Designing a nanobody against a Rhodothermus BON domain-containing protein

The binder covers one face of a helix and the edge of a neighbouring beta strand on its target, a BON domain-containing protein from Rhodothermus. The helix presents a mixture of nonpolar and charged side chains, while the strand exposes backbone groups that can form hydrogen bonds.

Target sequence, possibly one domain of the protein: MTLGHSPSPSHTASDHALALRLARVLEQIPACAIHVYVVEGHVTLCGRVASEDVLTQLLERVRTTPGVRSVKSSVHVLSTTPPISPLGI

Starting nanobody (VHH): QVQLQESGGGLVQAGGSLRLSCAASGTISGLFDIGWYRQAPGKQREWVAGIFGSTIRVYADFVKGRFTISRDNAKNTVFLQMNSLKPEDTAVYYCNRLSEDDPHPADPWGKGTQVTVSS

This is the structural model for those sequences.
């Protein structure tokens, strides 16, 4: 905590801690590339994930992380080109 | 023992861009997580951005959309791309490793790199 106090609510340390906690959670989710922004517990996510299943897992993990008040997501699922090689079609 | 060196600062006009580097040297074991911080004169050092692994990047709200953190693992270097710079971004910028259990700066602070944004 700084020696001076701002009249505005100071949430830099708590937002910093929440952002880093979310980063640790998201590192455990395979095949995702995510940018996280946090202000007063309100989380904004953008980036890419490999599949709808990964997106669902990601949003659930973020939503249930202690300190998260809301989640806005513009995370896109990467369009997987069907694996043509094994099908030859 | 990992040693970090900040570079890339300078004088730039408002609206301009700079790219800061955080180069790691010494004994390196696996990927480490890096945070960027800044300290303006008379103010407390504050967190700016962090990168975890190769793909998870976190930012303080005040740099939203203007700064991008990235890494080049082949060079053991983390970058902070700073666009649309404002005079209030003037500060000494530092990088540091983030601890594993509760991410916070793990090492003594280096000299940092000065960023000065004139109007």
């Amino acid at each position: 905590m700084t020696l001076g106090h701002s009249p505005s609510p100071s949430h830099t340390a708590s937002d910093h801690a929440l952002a880093l906690r979310l980063a640790r959670v998201l590192e455990q989710i395979p095949a995702c590339a995510i940018h996280v922004y946090v202000v007063e517990g309100h989380v904004t996510l953008c980036g890419r994930v490999a599949s709808e299943d990964v997106l669902t897992q990601l949003l659930e993990r973020v939503r249930t992380t202690p300190g998260v008040r809301s989640v806005k997501s513009s995370v896109h699922v990467l369009s997987t080109t069907p694996p043509i090689s094994p099908l030859g079609i | 023992q990992v040693q970090l060196q900040e570079s890339g600062g300078g004088l730039v006009q408002a609206g301009g861009s700079l790219r800061l580097s955080c180069a790691a040297s010494g004994t390196i074991s696996g990927l480490f997580d890096i945070g960027w911080y800044r300290q303006a004169p008379g103010k407390q050092r504050e967190w700016v951005a962090g990168i975890f692994g190769s793909t998870i990047r976190v930012y303080a709200d005040f740099v939203k959309g203007r700064f991008t953190i990235s890494r080049d693992n082949a060079k053991n270097t983390v970058f902070l791309q700073m666009n649309s710079l404002k005079p209030e971004d003037t500060a000494v910028y530092y990088c540091n490793r983030l601890s594993e259990d509760d991410p916070h700066p793990a090492d003594p602070w280096g000299k940092g790199t000065q960023v000065t944004v004139s109007s």

Residues are numbered sequentially along each chain, not by an antibody scheme. At the start, the binder's CDR2 runs alongside target Cys32 to Tyr37, and its loops and framework meet the target helix between His16 and Glu27. All structures and outcomes here are computed predictions, untested by experiment. Each mutant is made from the best design so far and compared with it.

1. What does R57I in CDR2 do? Prediction: The mutant scores about level with the starting design and is not kept. Arginine and isoleucine both rest against target His35 and form backbone hydrogen bonds with target Ile34 and Val36. Those bonds need no particular side chain, which may explain the tolerance.

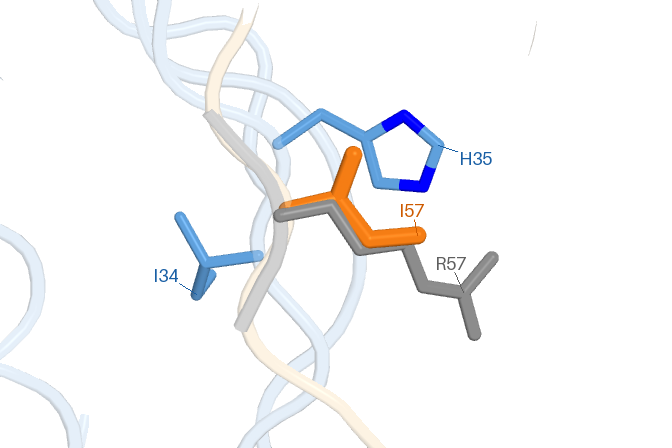
R57I beside target Ile34 and His35, with the old side chain gray, the new one orange and target residues blue. Dashes in these pictures mark polar contacts in a single prediction; only those that persist from model to model count as bonds in the text.

2. How does V58I, the next position in CDR2, fare? Prediction: It is predicted to boost binding and is carried forward. Like valine, isoleucine sits against Ala19 of the target helix and Val36 of the target strand. Its extra carbon probably fills the nonpolar space between them more completely.

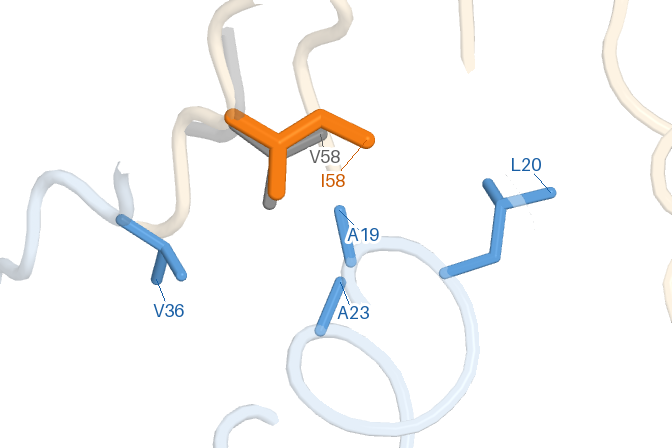
V58I with target Ala19, Leu20, Ala23 and Val36.

3. What follows from P103R and P105D in CDR3? Prediction: Binding is essentially unchanged, and both prolines stay. Binder Pro103 only grazes target His16 and Leu20, and arginine there finds no lasting partner. Position 105 has none before or after. The pose shifts, but neither proline appears essential.

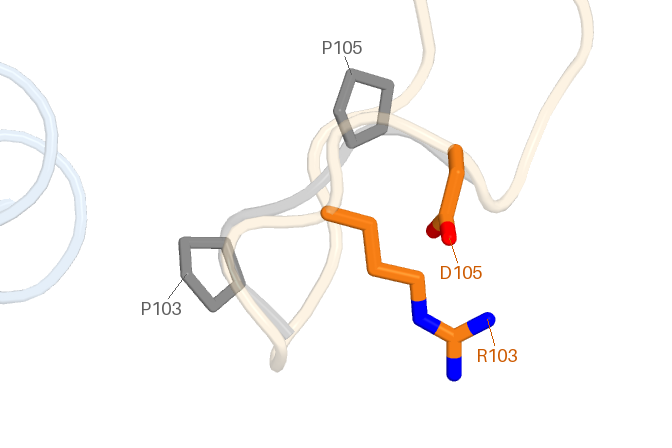
P103R and P105D, with the old binder laid onto the new pose.

4. What happens with I58S in CDR2 and H104Y in CDR3? Prediction: This is a far poorer predicted binder, and it is dropped. No reliable pose emerges, so its contacts are unknown. Small, polar serine plausibly fails to replace isoleucine against target Ala19 and Val36. Binder His104 only brushes target Leu3 beforehand, though its mutation could also contribute.

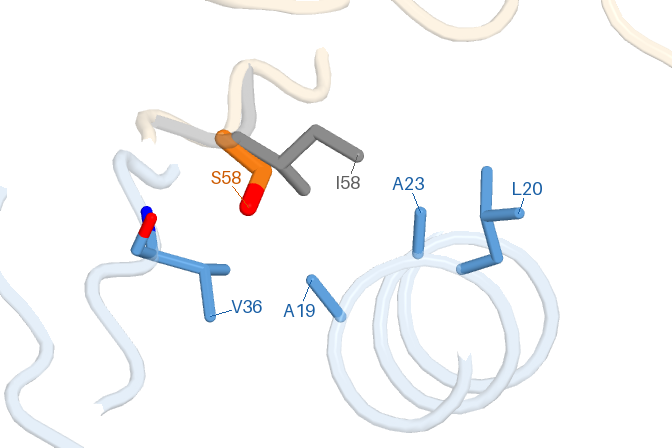
I58S laid onto the earlier design's pose, with target Ala19, Leu20, Ala23 and Val36.

5. How does CDR2 respond to I56E, I58L and Y59V together? Prediction: The mutant scores far below the best design so far and cannot be placed confidently on the target. Beforehand, binder Ile56 meets target Ala23 and Leu26, and Ile58 meets target Ala19 and Val36. Binder Tyr59 lies against target His35 and Tyr37, hydrogen bonding to His35 and the Val36 backbone. A charge in a nonpolar patch and the loss of a ring could both be costly, but their effects are not separated.

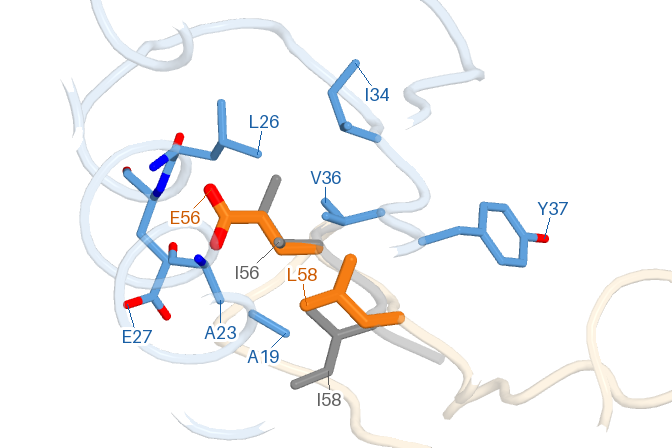
I58L and I56E laid onto the earlier design's pose, with target Ala19, Ala23, Leu26 and Val36 among the residues shown.

6. What is the effect of F32Y in CDR1? Prediction: Binding stays much the same, and phenylalanine is retained. Neither ring makes steady contact with the target, so the added hydroxyl seems to have nothing to engage.

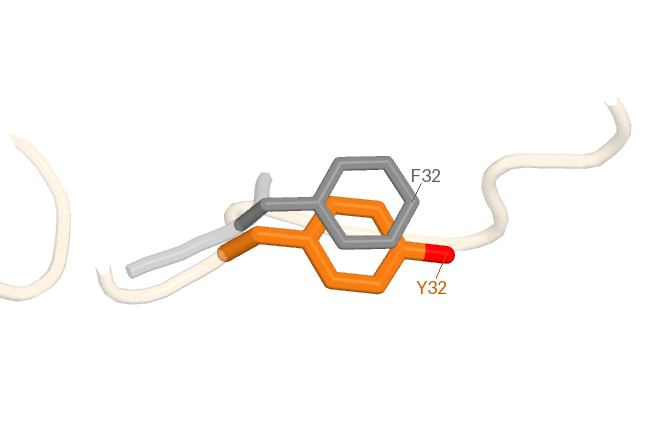
F32Y, with no target residue near enough to be drawn.

7. What do I58F and Y59L do in CDR2? Prediction: They are predicted to weaken binding greatly and are discarded. The mutant has no trustworthy pose. Phenylalanine may be too bulky for the space by target Ala19 and Val36, while leucine lacks the flat ring that tyrosine lays against target His35 and Tyr37. Either or both could be responsible.

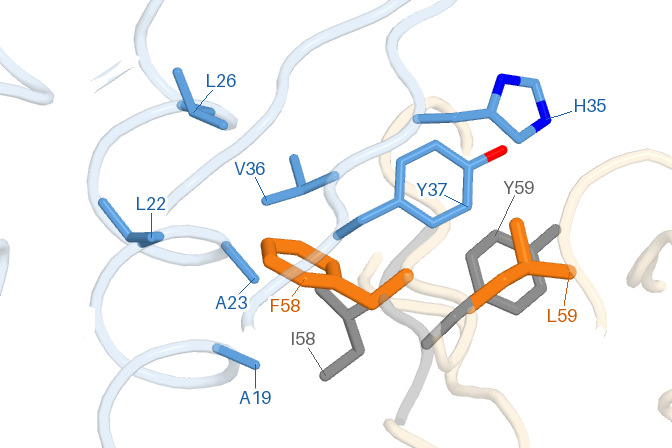
I58F and Y59L with target Ala19, Leu22, Ala23, Leu26, His35, Val36 and Tyr37.

8. How do D102V and A106D in CDR3 fare? Prediction: The mutant is a better predicted binder, and both mutations are carried forward. Binder Asp102 has no steady contact, whereas Val102 lightly touches target His16. Position 106 remains without a partner. In the framework, binder Tyr37 gains a hydrogen bond to the same histidine. A better fit around target His16 may be the reason, though neither mutation can be credited alone.

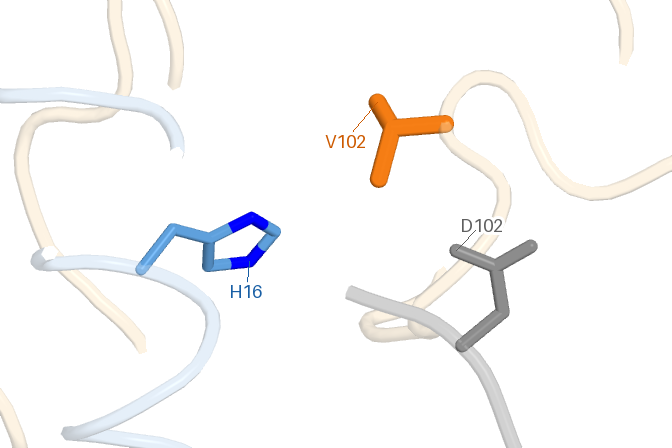
D102V near target His16, with the old binder laid onto the new pose.

9. What does I58W do in CDR2? Prediction: It is predicted to diminish binding sharply, so isoleucine stays. With no dependable pose, the new contacts cannot be read. The likely explanation is that tryptophan's double ring, though largely nonpolar, is too big for the place isoleucine occupies between target Ala19 and Val36.

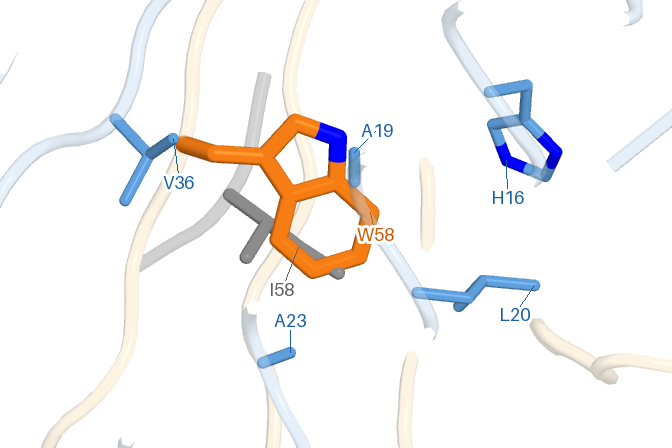
I58W with target His16, Ala19, Leu20, Ala23 and Val36.

10. What comes of pairing I56W with I58V in CDR2? Prediction: The pair scores far below the best design so far and is dropped. Binder Ile56 touches target Ala23 and Leu26. Tryptophan instead reaches target Leu26, Ala31, Ile34, Val36 and Leu58, and hydrogen bonds to the Leu26 backbone. Binder Val58 still meets target Ala19 and Val36. Elsewhere, binder Tyr59 gains a hydrogen bond to target His35, but binder Thr55 loses its backbone bond with target Ile34. Tryptophan may distort the strand pairing despite its added contacts, and the return to valine also undoes an earlier gain.

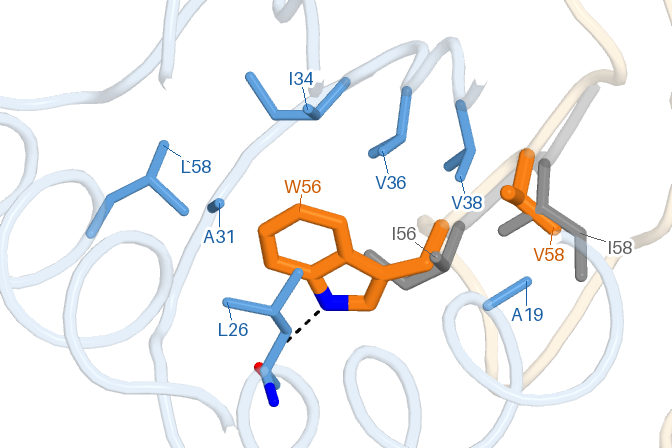
I56W and I58V with target Ala19, Leu26, Ala31, Ile34, Val36, Val38 and Leu58.

11. What is the effect of D107Y in CDR3? Prediction: The mutant scores above the best design so far and replaces it. An aromatic side chain takes the place of a negative charge, but neither makes steady contact with the target. The contacts do not explain this gain.

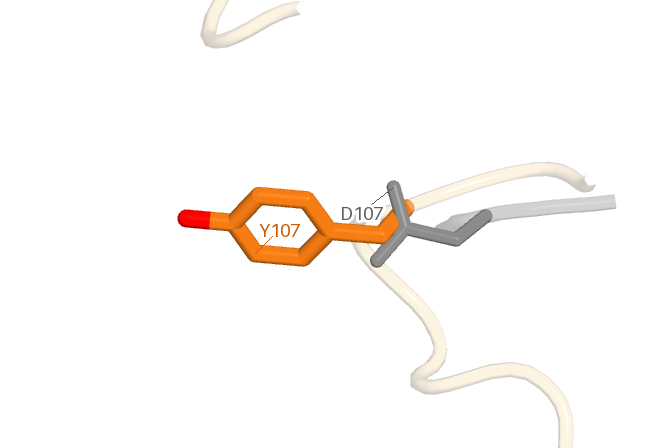
D107Y, with no target residue near enough to be drawn.

12. How does I58L in CDR2 fare on its own? Prediction: It is a comparable predicted binder, and isoleucine is retained. Leucine keeps the contacts with target Ala19 and Val36 and adds Ala23, while binder Ile56 picks up target Glu27. The site seems to accept either aliphatic shape at this size. That points to I56E, Y59V or the combination as the trouble in mutant 5.

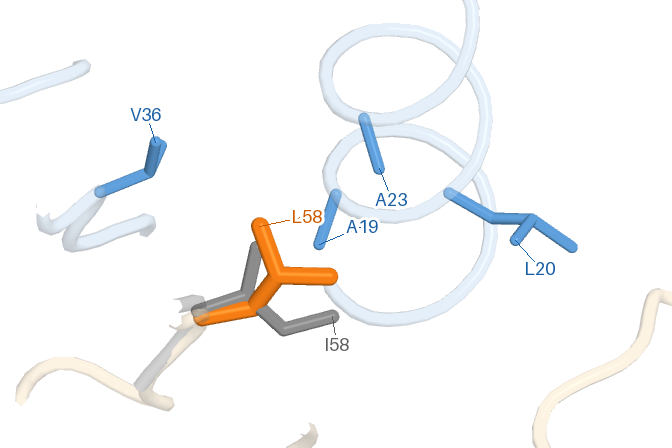
I58L with target Ala19, Leu20, Ala23 and Val36.

13. What happens with F52Q in CDR2 and S99G in CDR3? Prediction: Together they are predicted to weaken binding, and neither is kept. Binder Phe52 covers target Ala23, Arg24 and Glu27. Glutamine loses Arg24 but adds a hydrogen bond to Glu27. Position 99 grazes target His16 and Leu20 either way. Binder Ile58 and Glu100 gain helix contacts, but binder Tyr37 loses its hold on target His16, and binder Trp47 leaves target Asp15. These framework losses may outweigh the gains.

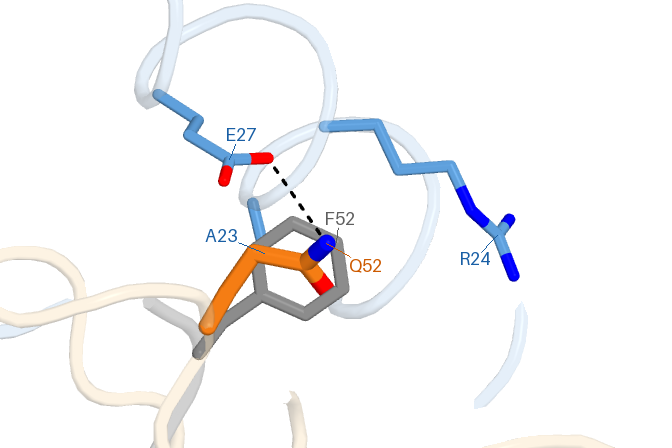
F52Q with target Ala23, Arg24 and Glu27.

14. What do D33T in CDR1 and T55G in CDR2 do? Prediction: The result is a poorer predicted binder, which is set aside. Position 33 has no steady contact in either form. Binder Thr55 rests on target Ala33 and hydrogen bonds to the backbones of Cys32 and Ile34, whereas glycine merely brushes Ile34. Flexible glycine probably loosens this end of the paired strands, and new contacts from binder Ser54 and Ile56 to target Glu27 apparently do not compensate.

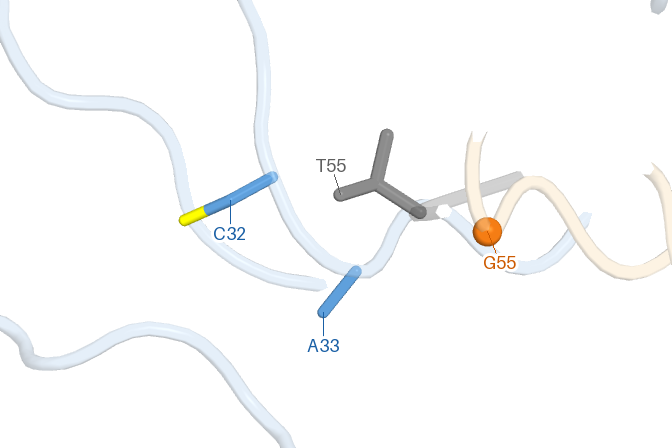
T55G with target Cys32 and Ala33.

15. What follows from F52T in CDR2? Prediction: The mutant scores about even with the best design so far, so phenylalanine stays. Threonine gives up target Ala23 and Arg24 but touches and hydrogen bonds to Glu27. Binder Asp33 gains a salt bridge with target Arg24 as binder Glu100 loses one. Binder Ser54 and Ile56 also engage target Glu27, while binder Thr55 loses its backbone bond with target Ile34. These exchanges seem to balance, so loss of the ring alone may not explain mutant 13.

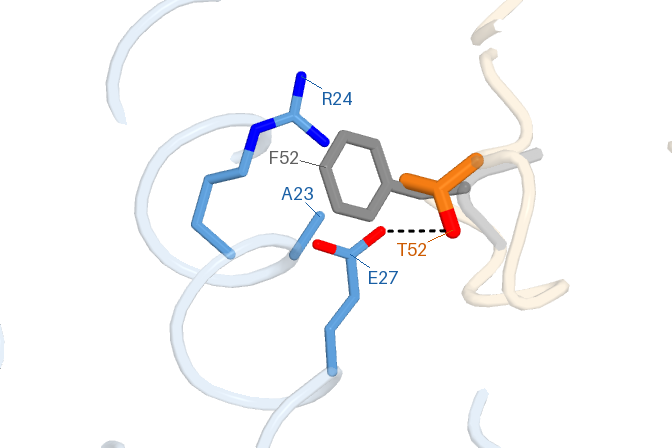
F52T with target Ala23, Arg24 and Glu27.

16. How do G30S and D33N in CDR1 fare alongside Y59F in CDR2? Prediction: They are predicted to strengthen binding, and all three are carried forward. Neither CDR1 position has a steady partner before or after. Phenylalanine preserves tyrosine's packing against target His35 and Tyr37 and its backbone bonds with target Val36 and Val38. The hydroxyl appears dispensable, but the unchanged contacts do not reveal the source of the gain.

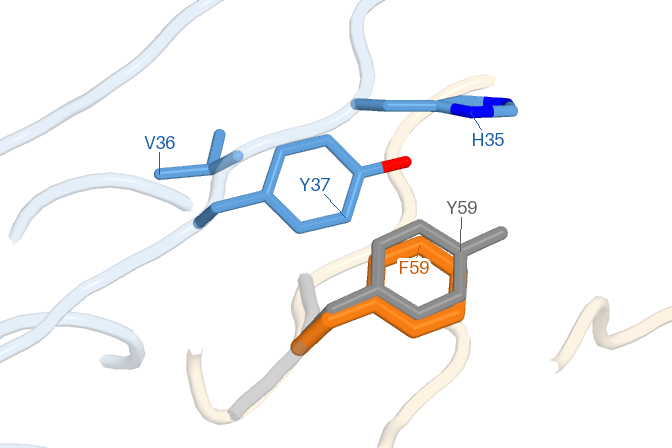
Y59F with target His35, Val36 and Tyr37.

17. What comes of I58F in CDR2 with E100T in CDR3? Prediction: The mutant scores far below the best design so far and is dropped. Phenylalanine keeps target Ala19 and Val36 and also reaches Leu22 and Ala23. Position 100 touches target Leu20 in both forms. However, binder Trp47, Phe52 and Thr55 lose contact with target Asp15, Leu20 and Ala33, respectively, although Thr55 gains packing against target Cys32. The ring may wedge the surfaces apart, in keeping with the other aromatic mutants at 58, but E100T could share the blame.

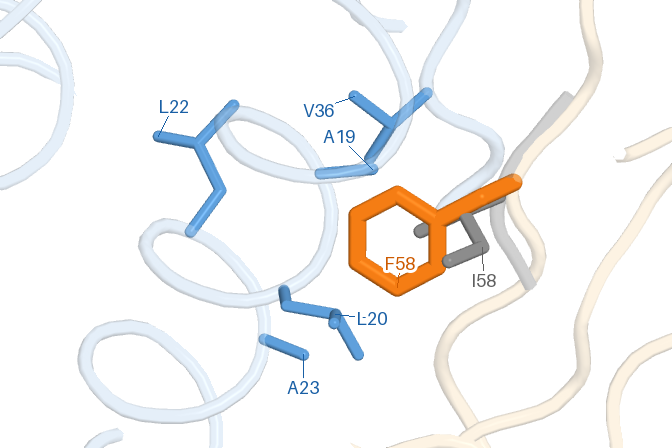
I58F with target Ala19, Leu20, Leu22, Ala23 and Val36.

The best design overall is mutant 16, a far better predicted binder than the starting nanobody, with a confidently modelled interface. It carries G30S, D33N, V58I, Y59F, D102V, A106D and D107Y.

Final sequence: QVQLQESGGGLVQAGGSLRLSCAASGTISSLFNIGWYRQAPGKQREWVAGIFGSTIRIFADFVKGRFTISRDNAKNTVFLQMNSLKPEDTAVYYCNRLSEDVPHPDYPWGKGTQVTVSS

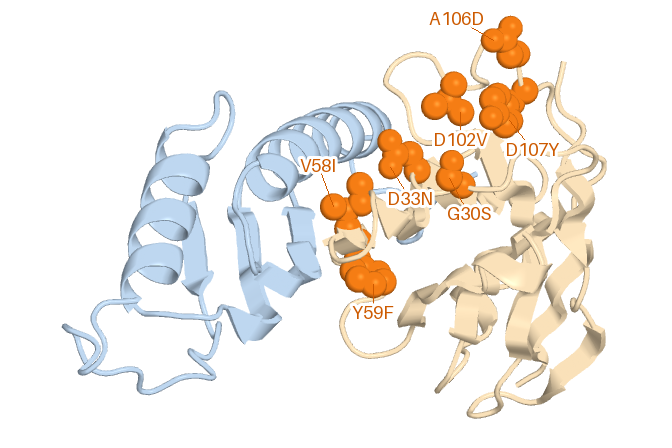
The whole final complex, with the target pale blue, the binder pale orange and side chains that differ from the start as orange spheres.

The predictions favor a binder whose CDR2 pairs with the target's exposed strand. Binder Thr55, Arg57 and Phe59, followed by framework Asp61, form backbone hydrogen bonds along target Ile34, Val36 and Val38. Threonine suits position 55, where it also bonds to the target Cys32 backbone. Position 57 accepts arginine or isoleucine, and the favored designs keep an aromatic ring at 59 against target His35 and Tyr37.

Toward the helix, the predictions favor medium-sized aliphatic side chains: isoleucine at 56 against target Ala23 and Leu26, and isoleucine or leucine at 58 between target Ala19 and Val36. Position 52 takes phenylalanine or threonine near target Glu27. Binder Tyr37 and Trp47 supply aromatic framework contacts around target His16 that appear worth preserving. CDR3 can matter even without direct contact, as D107Y shows.

The clearest thing to avoid is aromatic bulk at 58. Serine at 58, glutamate or tryptophan at 56, glycine at 55, valine or leucine at 59 and glutamine at 52 are also suspect, although each appears only alongside other mutations. On this surface, a side chain that fits and leaves the strand pairing and framework contacts intact is expected to serve better than a larger one that touches more of the target.